# Designing a minibinder against ATP synthase subunit delta

The target was ATP synthase subunit delta from Clostridium sp.

Target sequence: MPMEALREAAELVHTEPKLMQALADPEIYIEEKYAVIDRLFPEQTRNFIKLLCRQSEIQELDGITEAYQQYLDAHRRVLKATIYYVTPPDEKQLAGIEAFLKRQYQAEQVELRQVQNRDLIGGFVLEAEGQEYDWSLRGRLNNLTNELSRR

Starting binder: MTKKELKKELKELEKEFQKFLEKKEDEFEKKHGIEFMSEEWWDYMVKSEEVKGLEALYEDNEEDKKIVKEFEKKFLKLLKELN

Structure prediction before any mutation:
């Protein structure tokens, strides 16, 4: 089901409040809801909208649309990541990072931001998908300092 | 020591540590047959996540672990004196 068609369906319900009322109304026969859906909704969404009506979940359409967008973003195959370093990676090393990220996160393409950070002292930090791989001396020293402060 | 002198010593220590890391990176490549920061290298580092990053370069060598501990002591001393 195309995301664009699902967005059109959600927008239709937002611009027509009486349509939401009708589709959510348990007093309306399901066959009447189906006839309305077949007239007004994008063809690719009709079976999905009908399912939501059968399950009494049509009011959740906005939340479901948002979750589906997040699911598509996770499978969009373009990964955004950042590499922090002291010494810039050469082209061969950058290719290795991108190949790893593509395979680790099942991405088709990688948008790798390169940021020099001499405060790392040595090593590097790779950030991707909310994960941080801190291989820097600064990170290790910070952990040691935090341990001393807890005493 | 002056604040300027402490910053100079810190910078020299950083250079020494980077040279040590480069040596360990070369040794890692020879030991495992994989190039530094290659796809295979990254796979190894992620698989070794319990090994905590940099330690993967020297964890199997007691002498290297002692050398790193000495670097850490020197860094902590200099950073404390800068404050």
């Amino acid at each position: 089901m195309p995301m664009e068609a699902l967005r059109e369906a959600a927008e239709l319900v937002h611009t027509e409040p009486k349509l939401m009322q009708a589709l959510a109304d348990p007093e309306i026969y399901i066959e009447e809801k189906y006839a309305v859906i077949d007239r007004l909704f994008p063809e690719q969404t009709r079976n999905f909208i009908k399912l939501l009506c059968r399950q009494s979940e049509i009011q959740e359409l906005d939340g479901i649309t948002e979750a589906y967008q997040q699911y598509l973003d996770a499978h969009r195959r373009v990964l955004k990541a950042t590499i922090y370093y002291v010494t810039p990676p050469d082209e061969k090393q950058l290719a290795g990072i991108e190949a790893f990220l593509k395979r680790q996160y099942q991405a088709e393409q990688v948008e790798l931001r390169q940021v020099q950070n001499r405060d790392l002292i040595g090593g590097f930090v790779l950030e991707a998908e909310g994960q941080e791989y801190d291989w820097s001396l600064r990170g290790r020293l910070n952990n040691l300092t935090n341990e001393l402060s807890r005493r | 020591m002056t604040k300027k002198e402490l910053k100079k010593e810190l910078k020299e220590l950083e250079k020494e540590f980077q040279k040590f890391l480069e040596k360990k990176e070369d040794e890692f490549e020879k030991k495992h047959g994989i190039e530094f920061m290659s796809e295979e290298w990254w796979d190894y580092m992620v698989k070794s996540e319990e090994v905590k990053g940099l330690e993967a370069l020297y964890e199997d060598n007691e002498e290297d672990k002692k050398i790193v501990k000495e670097f850490e002591k020197k860094f902590l001393k200099l950073l404390k004196e800068l404050n």

Every structure and every effect on binding described here was computed, not measured.

## The binder's loops and flanking helices

Step 1 put glycine in place of the binder's Ser48 and aspartate in place of Glu49. Scoring suggested much better binding, and this design became the reference. Neither loop position had held a steady contact, and now Gly48 only grazed the target's Gln104. Contacts elsewhere were both gained and lost, leaving the improvement without a clear explanation.

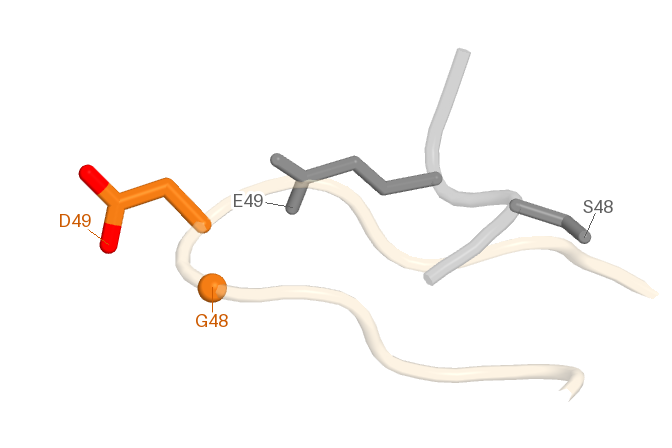
Gly48 and Asp49 with the old binder overlaid on the new pose, in the close-up colours of gray for old side chains, orange for new and blue for target residues (none near enough here). Here and below, any dashes link polar atoms that lie close in one sampled model; the text goes by what most predictions agree on, which may be fewer bonds.

Step 2 put tyrosine in place of both Phe36 and Leu76, methionine in place of Leu54 and aspartate in place of Glu72. These mutations were predicted to render the binder more potent, and all were carried into the new reference. Tyr36 still lay against the target's Phe124, and Asp72 kept a salt bridge to its Arg140. Met54 stayed on the target's Trp135 while trading Arg140 for Ser136, and Tyr76 kept Leu148 but left Leu144. No single mutation could be credited.

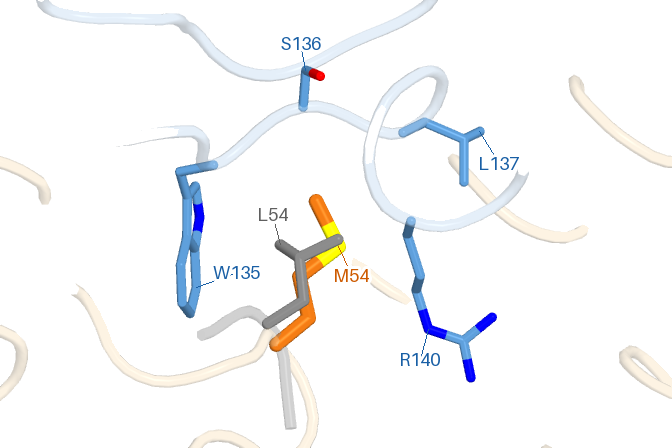
Methionine in place of Leu54, by the target's Trp135, Ser136, Leu137 and Arg140.

With aspartate in place of Glu35 and lysine in place of Tyr58, the step 3 binder was probably far weaker than the reference, which stayed. No reliable pose emerged. Glu35, in a loop, had paired with the target's Lys92, and Tyr58, in helix 3, had brushed its Arg140. A lysine there may have been repelled.

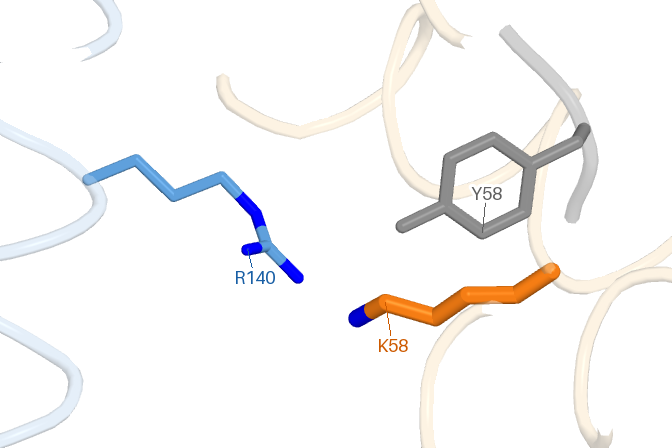
Lysine in place of Tyr58, overlaid on the earlier pose near the target's Arg140.

Step 4 had leucine in place of Glu39, glutamate in place of Asp43, threonine in place of Met54 and serine in place of Leu79. Predicted binding strength persisted, and the reference was kept. In helix 2, Leu39 gave up a salt bridge to the target's Arg103 but gained packing on its Phe100, perhaps an even trade while Glu43 still paired with Arg103. Thr54 retained the target's Trp135, and position 79 remained marginal.

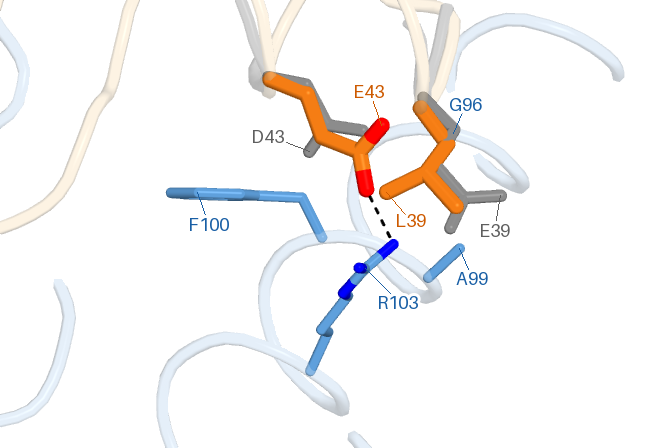
Leu39 and Glu43 beside the target's Ala99, Phe100 and Arg103.

## The target's aromatic patch and Arg140

Step 5 put leucine in place of Trp42 and glutamate in place of Asp72. Scoring suggested poorer binding, so neither was kept. From helix 2, Trp42 had spanned the target's Ile97, Phe100, Phe124, Leu126 and Tyr133. Leucine lost the last two and gained Trp135, plausibly filling this broad patch less well. Glu72 lost the bridge to the target's Arg140 and approached its like-charged Glu147, although glutamate had made that bridge in earlier designs.

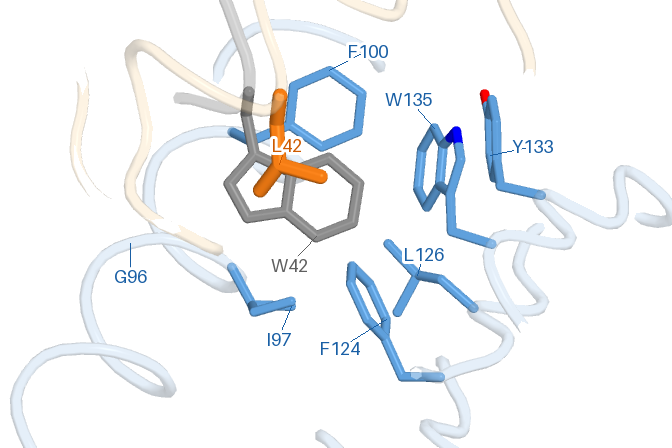
Leucine in place of Trp42, among the target's Ile97, Phe100, Phe124, Leu126, Tyr133 and Trp135.

Step 6 brought arginine in place of Tyr36, asparagine in place of both Asp49 and Asp72, and phenylalanine in place of Tyr58. The set was predicted to make the binder far less potent and was dropped. Arg36 left the target's Phe124, and neutral Asn72 could not form a salt bridge with its Arg140. Either loss may have mattered, whereas positions 49 and 58 hardly met the target.

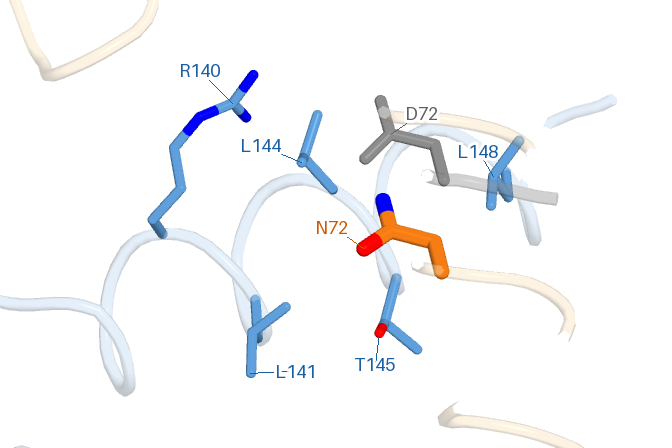
Asparagine in place of Asp72, near the target's Arg140, Leu141 and Leu144.

Carrying asparagine in place of Phe17 and threonine in place of Asp49, the step 7 binder was probably weaker than the reference and was set aside. Phe17, in helix 1, had rested on the target's Leu137 and Arg140. Asn17 offered only a hydrogen bond to Arg140, perhaps a poor return for that nonpolar cover. Thr49 stayed clear of the target, while Tyr36 slipped off the target's Phe124.

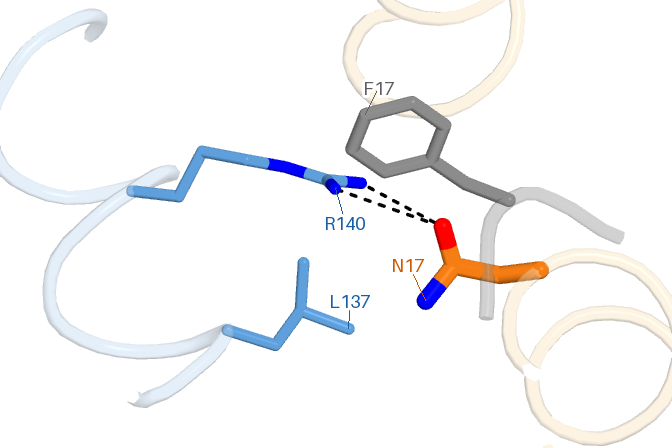
Asparagine in place of Phe17, beside the target's Leu137 and Arg140.

## The charged rim

Step 8 had aspartate in place of Tyr36, methionine in place of Glu39, serine in place of Met54 and glutamate in place of Tyr76. Computed binding strength shrank sharply, and the reference stood. Asp36 hydrogen-bonded to the target's Gln93 and Glu76 paired with its Arg151. However, position 36 left the target's Phe124, Ser54 scarcely reached its Trp135, and Met39 replaced the Arg103 bridge with packing. The new polar contacts apparently could not cover these losses.

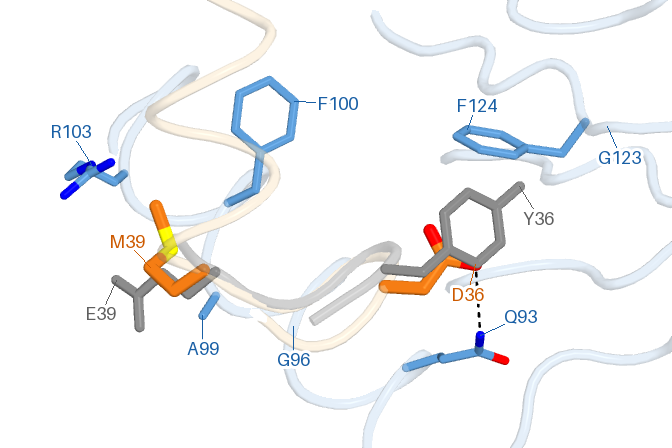
Met39 and Asp36 near the target's Gln93, Phe100, Arg103 and Phe124.

Step 9 put proline in place of Glu39, glutamate in place of Asp43, isoleucine in place of Asp49 and lysine in place of Tyr76. Scoring suggested much poorer binding, and none was retained. Lys76 gained a salt bridge to the target's Glu147, Glu43 kept one to its Arg103, and Ile49 made no steady contact. Pro39 lost its own Arg103 bridge, but so had leucine in step 4. Proline, lacking a backbone NH, may also have disturbed helix 2.

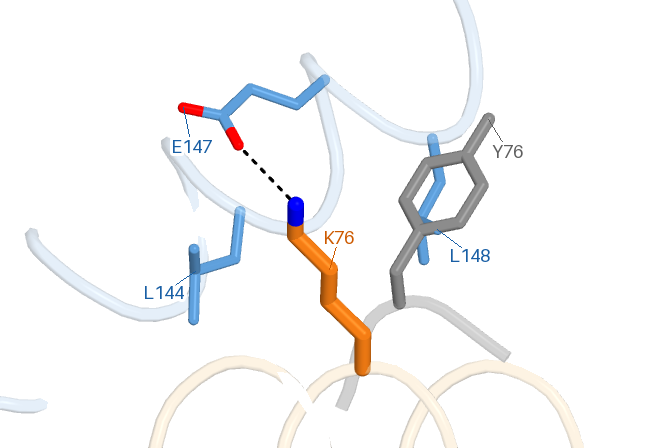
Lysine in place of Tyr76, by the target's Leu144, Glu147 and Leu148.

In step 10, alanine in place of Glu39 and tyrosine in place of Trp41 were predicted to render the binder far less potent, so the reference remained. Ala39 lost the bridge to the target's Arg103 without leucine's compensating packing. Trp41 had covered the target's Phe124 and Trp135, but the smaller tyrosine held neither. The binder's Tyr36, Val46 and Met54 also lost aromatic partners, suggesting a wider loosening.

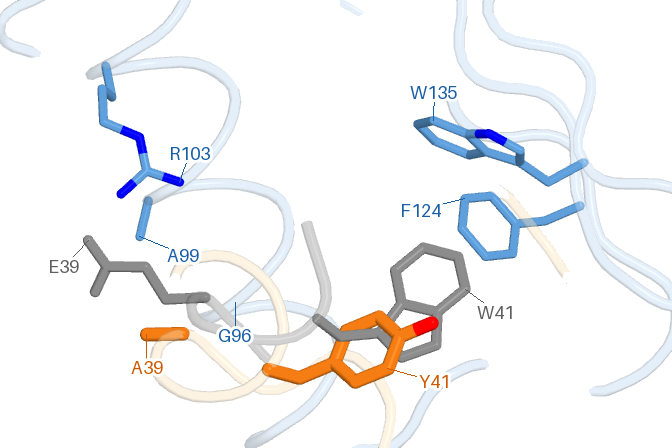
Ala39 and Tyr41 with the target's Ala99, Arg103, Phe124 and Trp135.

Bearing proline in place of Glu35 and leucine in place of Met54, the step 11 binder was probably about as strong as the reference, which was kept. Leu54 still met the target's Trp135, while Pro35 gave up the salt bridge to its Lys92. That bridge therefore seemed dispensable, and was unlikely to explain step 3 alone.

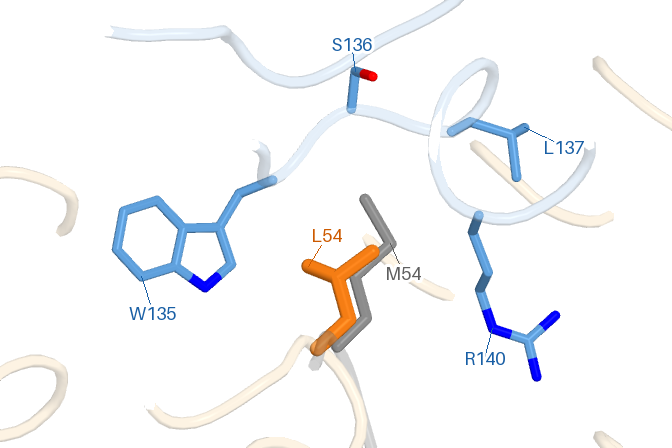
Leucine in place of Met54, near the target's Trp135 and Ser136.

## The hydrophobic faces of helices 2 and 4

Step 12 had lysine in place of Glu35, alanine in place of Gly53, asparagine in place of Asp72 and leucine in place of Phe75. Expected binding strength fell steeply, and the variant was dropped. With no dependable pose, causes could only be inferred. Lys35 might repel the target's Lys92, Asn72 removed the charge facing its Arg140, and Leu75 offered its Leu141 less surface. Gly53 had only grazed the target's Trp135.

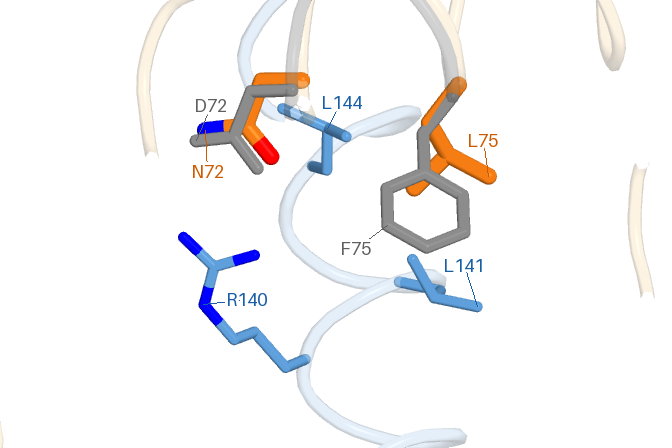
Asn72 and Leu75, overlaid on the earlier pose by the target's Arg140, Leu141 and Leu144.

Step 13 put isoleucine in place of Trp42 and phenylalanine in place of Met45. Scoring suggested far poorer binding, and neither was kept. The complex could not be placed with confidence. Isoleucine probably underfilled the patch Trp42 had covered, while a rigid ring at 45 may have fitted the target's Trp135 less readily than flexible methionine.

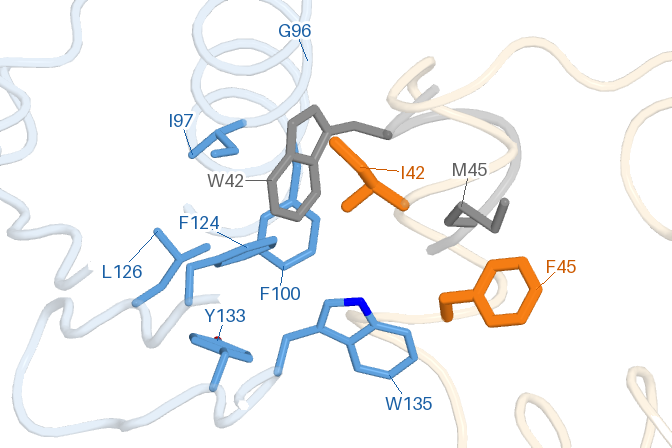
Ile42 and Phe45 near the target's Phe100, Phe124, Tyr133 and Trp135.

Step 14 combined lysine in place of Glu14, aspartate in place of Ile34, isoleucine in place of Trp42 and phenylalanine in place of Met54. These were predicted to leave the binder far less potent and were discarded. Again the pose was uncertain. Losing Trp42 was the change shared with step 13, though Glu14 had also packed on the target's Ile121 and Leu141, and Met54 on its Trp135. Ile34 had no steady partner.

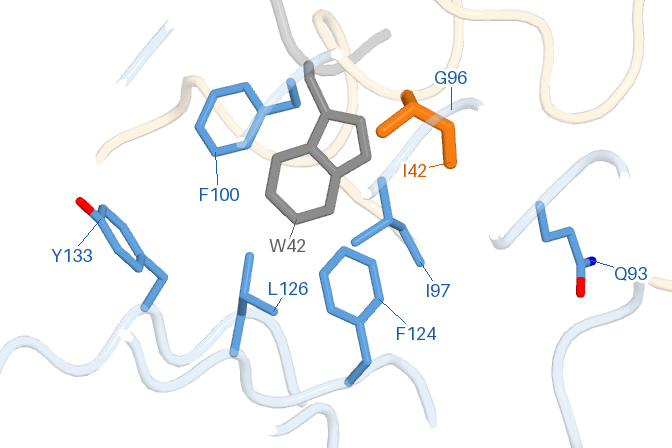
Isoleucine in place of Trp42, by the target's Ile97, Phe100, Phe124 and Leu126.

## The edges of the interface

With phenylalanine in place of Asp49 and methionine in place of Tyr76, the step 15 binder was probably no different in strength, and the reference stayed. Phe49 newly reached the target's Tyr105 and Gln131, and Met76 added its Leu144 to Leu148. Extra packing at these edges apparently brought little.

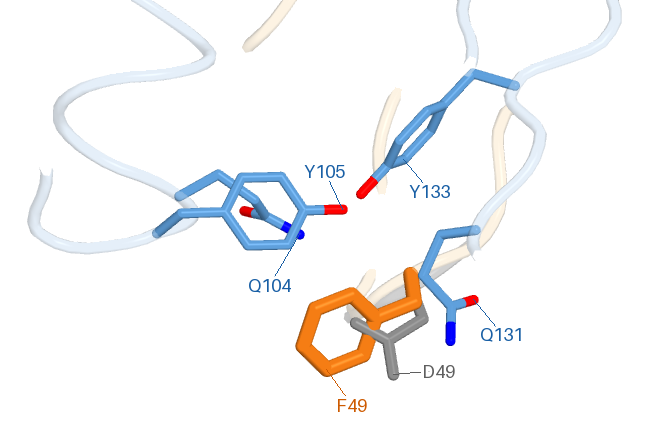
Phenylalanine in place of Asp49, beside the target's Tyr105 and Gln131.

Step 16 had tyrosine in place of Glu35, tryptophan in place of both Met45 and Met54, and isoleucine in place of Leu57. Modelled binding strength shrank greatly, and the set was dropped. Tyr35 traded its salt bridge for a hydrogen bond to the target's Asp90. Both tryptophans lay on the target's Trp135, which Ile57 no longer reached. Crowding there was possible, but the contacts did not explain so large a fall.

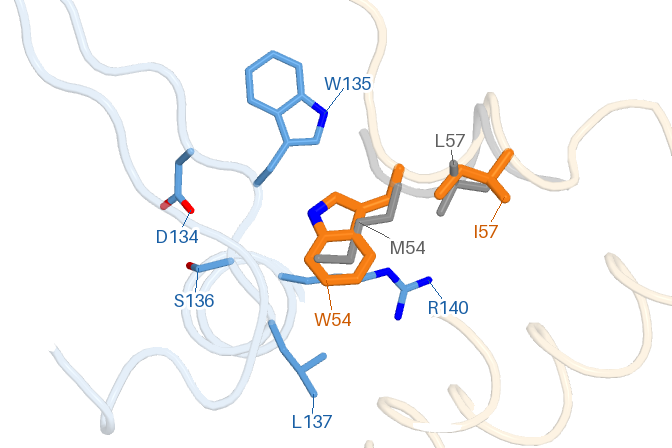
Trp54 and Ile57 near the target's Trp135, Ser136 and Leu137.

Step 17 put lysine in place of both Glu14 and Met54, arginine in place of Glu39 and isoleucine in place of Val46. Scoring suggested much poorer binding, leaving the reference unchanged. No trustworthy pose was found. The new positive charges may have been repelled by the target's Arg138, Arg140 and Arg103. Isoleucine also enlarged a residue that had rested on the target's Phe100 and Tyr133.

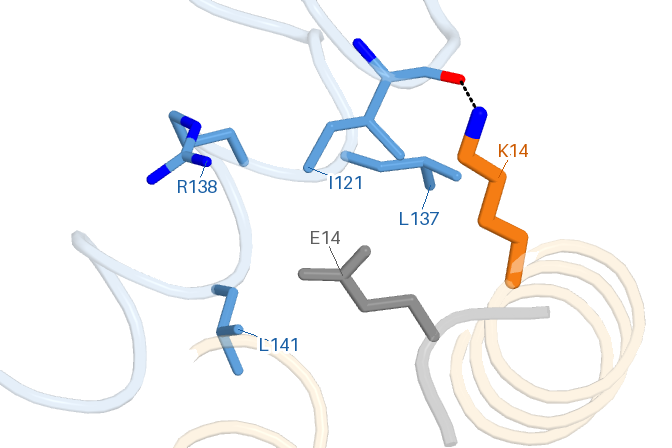
Lysine in place of Glu14, near the target's Ile121, Arg138 and Leu141.

Step 18 brought aspartate in place of Glu14, lysine in place of Glu35, asparagine in place of Glu39 and isoleucine in place of Tyr58. They were predicted to make the binder far less potent and were not kept. The pose was unresolved. Two acids that had paired with the target's Lys92 and Arg103 were gone, and shorter Asp14 may have missed its Ile121. As in steps 3 and 6, replacing Tyr58 accompanied a large fall, which its slight contact did not explain.

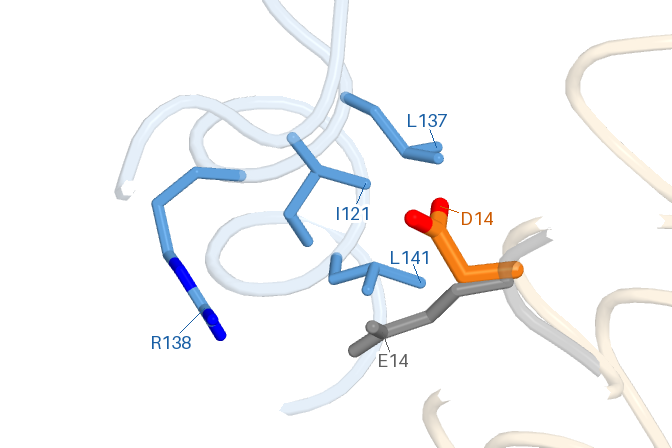
Aspartate in place of Glu14, overlaid on the earlier pose near the target's Ile121, Arg138 and Leu141.

## The whole interface

The best design came from step 2. It carried Tyr36, Gly48, Asp49, Met54, Asp72 and Tyr76, had a confidently modelled interface, and was predicted to bind far better than the starting binder.

Final sequence: MTKKELKKELKELEKEFQKFLEKKEDEFEKKHGIEYMSEEWWDYMVKGDEVKGMEALYEDNEEDKKIVKEFDKKFYKLLKELN

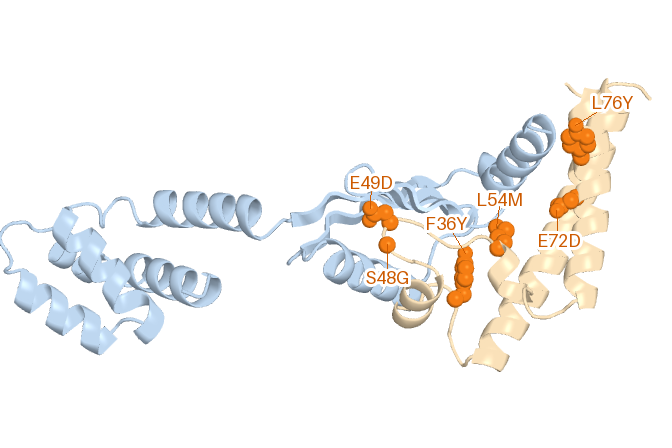
The final complex, with the target pale blue, the binder pale orange and side chains that differ from the start as orange spheres.

The predictions favored large aromatic side chains at the center, although no mutation was tested alone. The binder's Trp42 covered the target's patch around Ile97, Phe100 and Phe124, with Trp41 and an aromatic residue at 36 also on Phe124. Met45, Leu57 and a moderately sized, uncharged residue at 54 lined the target's Trp135, while Phe17 and Phe75 met its Leu137 and Leu141.

Around this center, the predictions favored acids at binder positions 43 and 72, facing the target's Arg103 and Arg140, and glutamate or perhaps leucine at 39. They also favored keeping Tyr58 and Gly48, whose backbone hydrogen-bonded to the target's Gln104 in the final design. Position 49 tolerated a large change, and 76 suited uncharged, largely nonpolar residues. They disfavored shrinking the central aromatics, trading their packing for polar contacts, adding bulk around the target's Trp135, and placing positive charge opposite its lysine and arginines.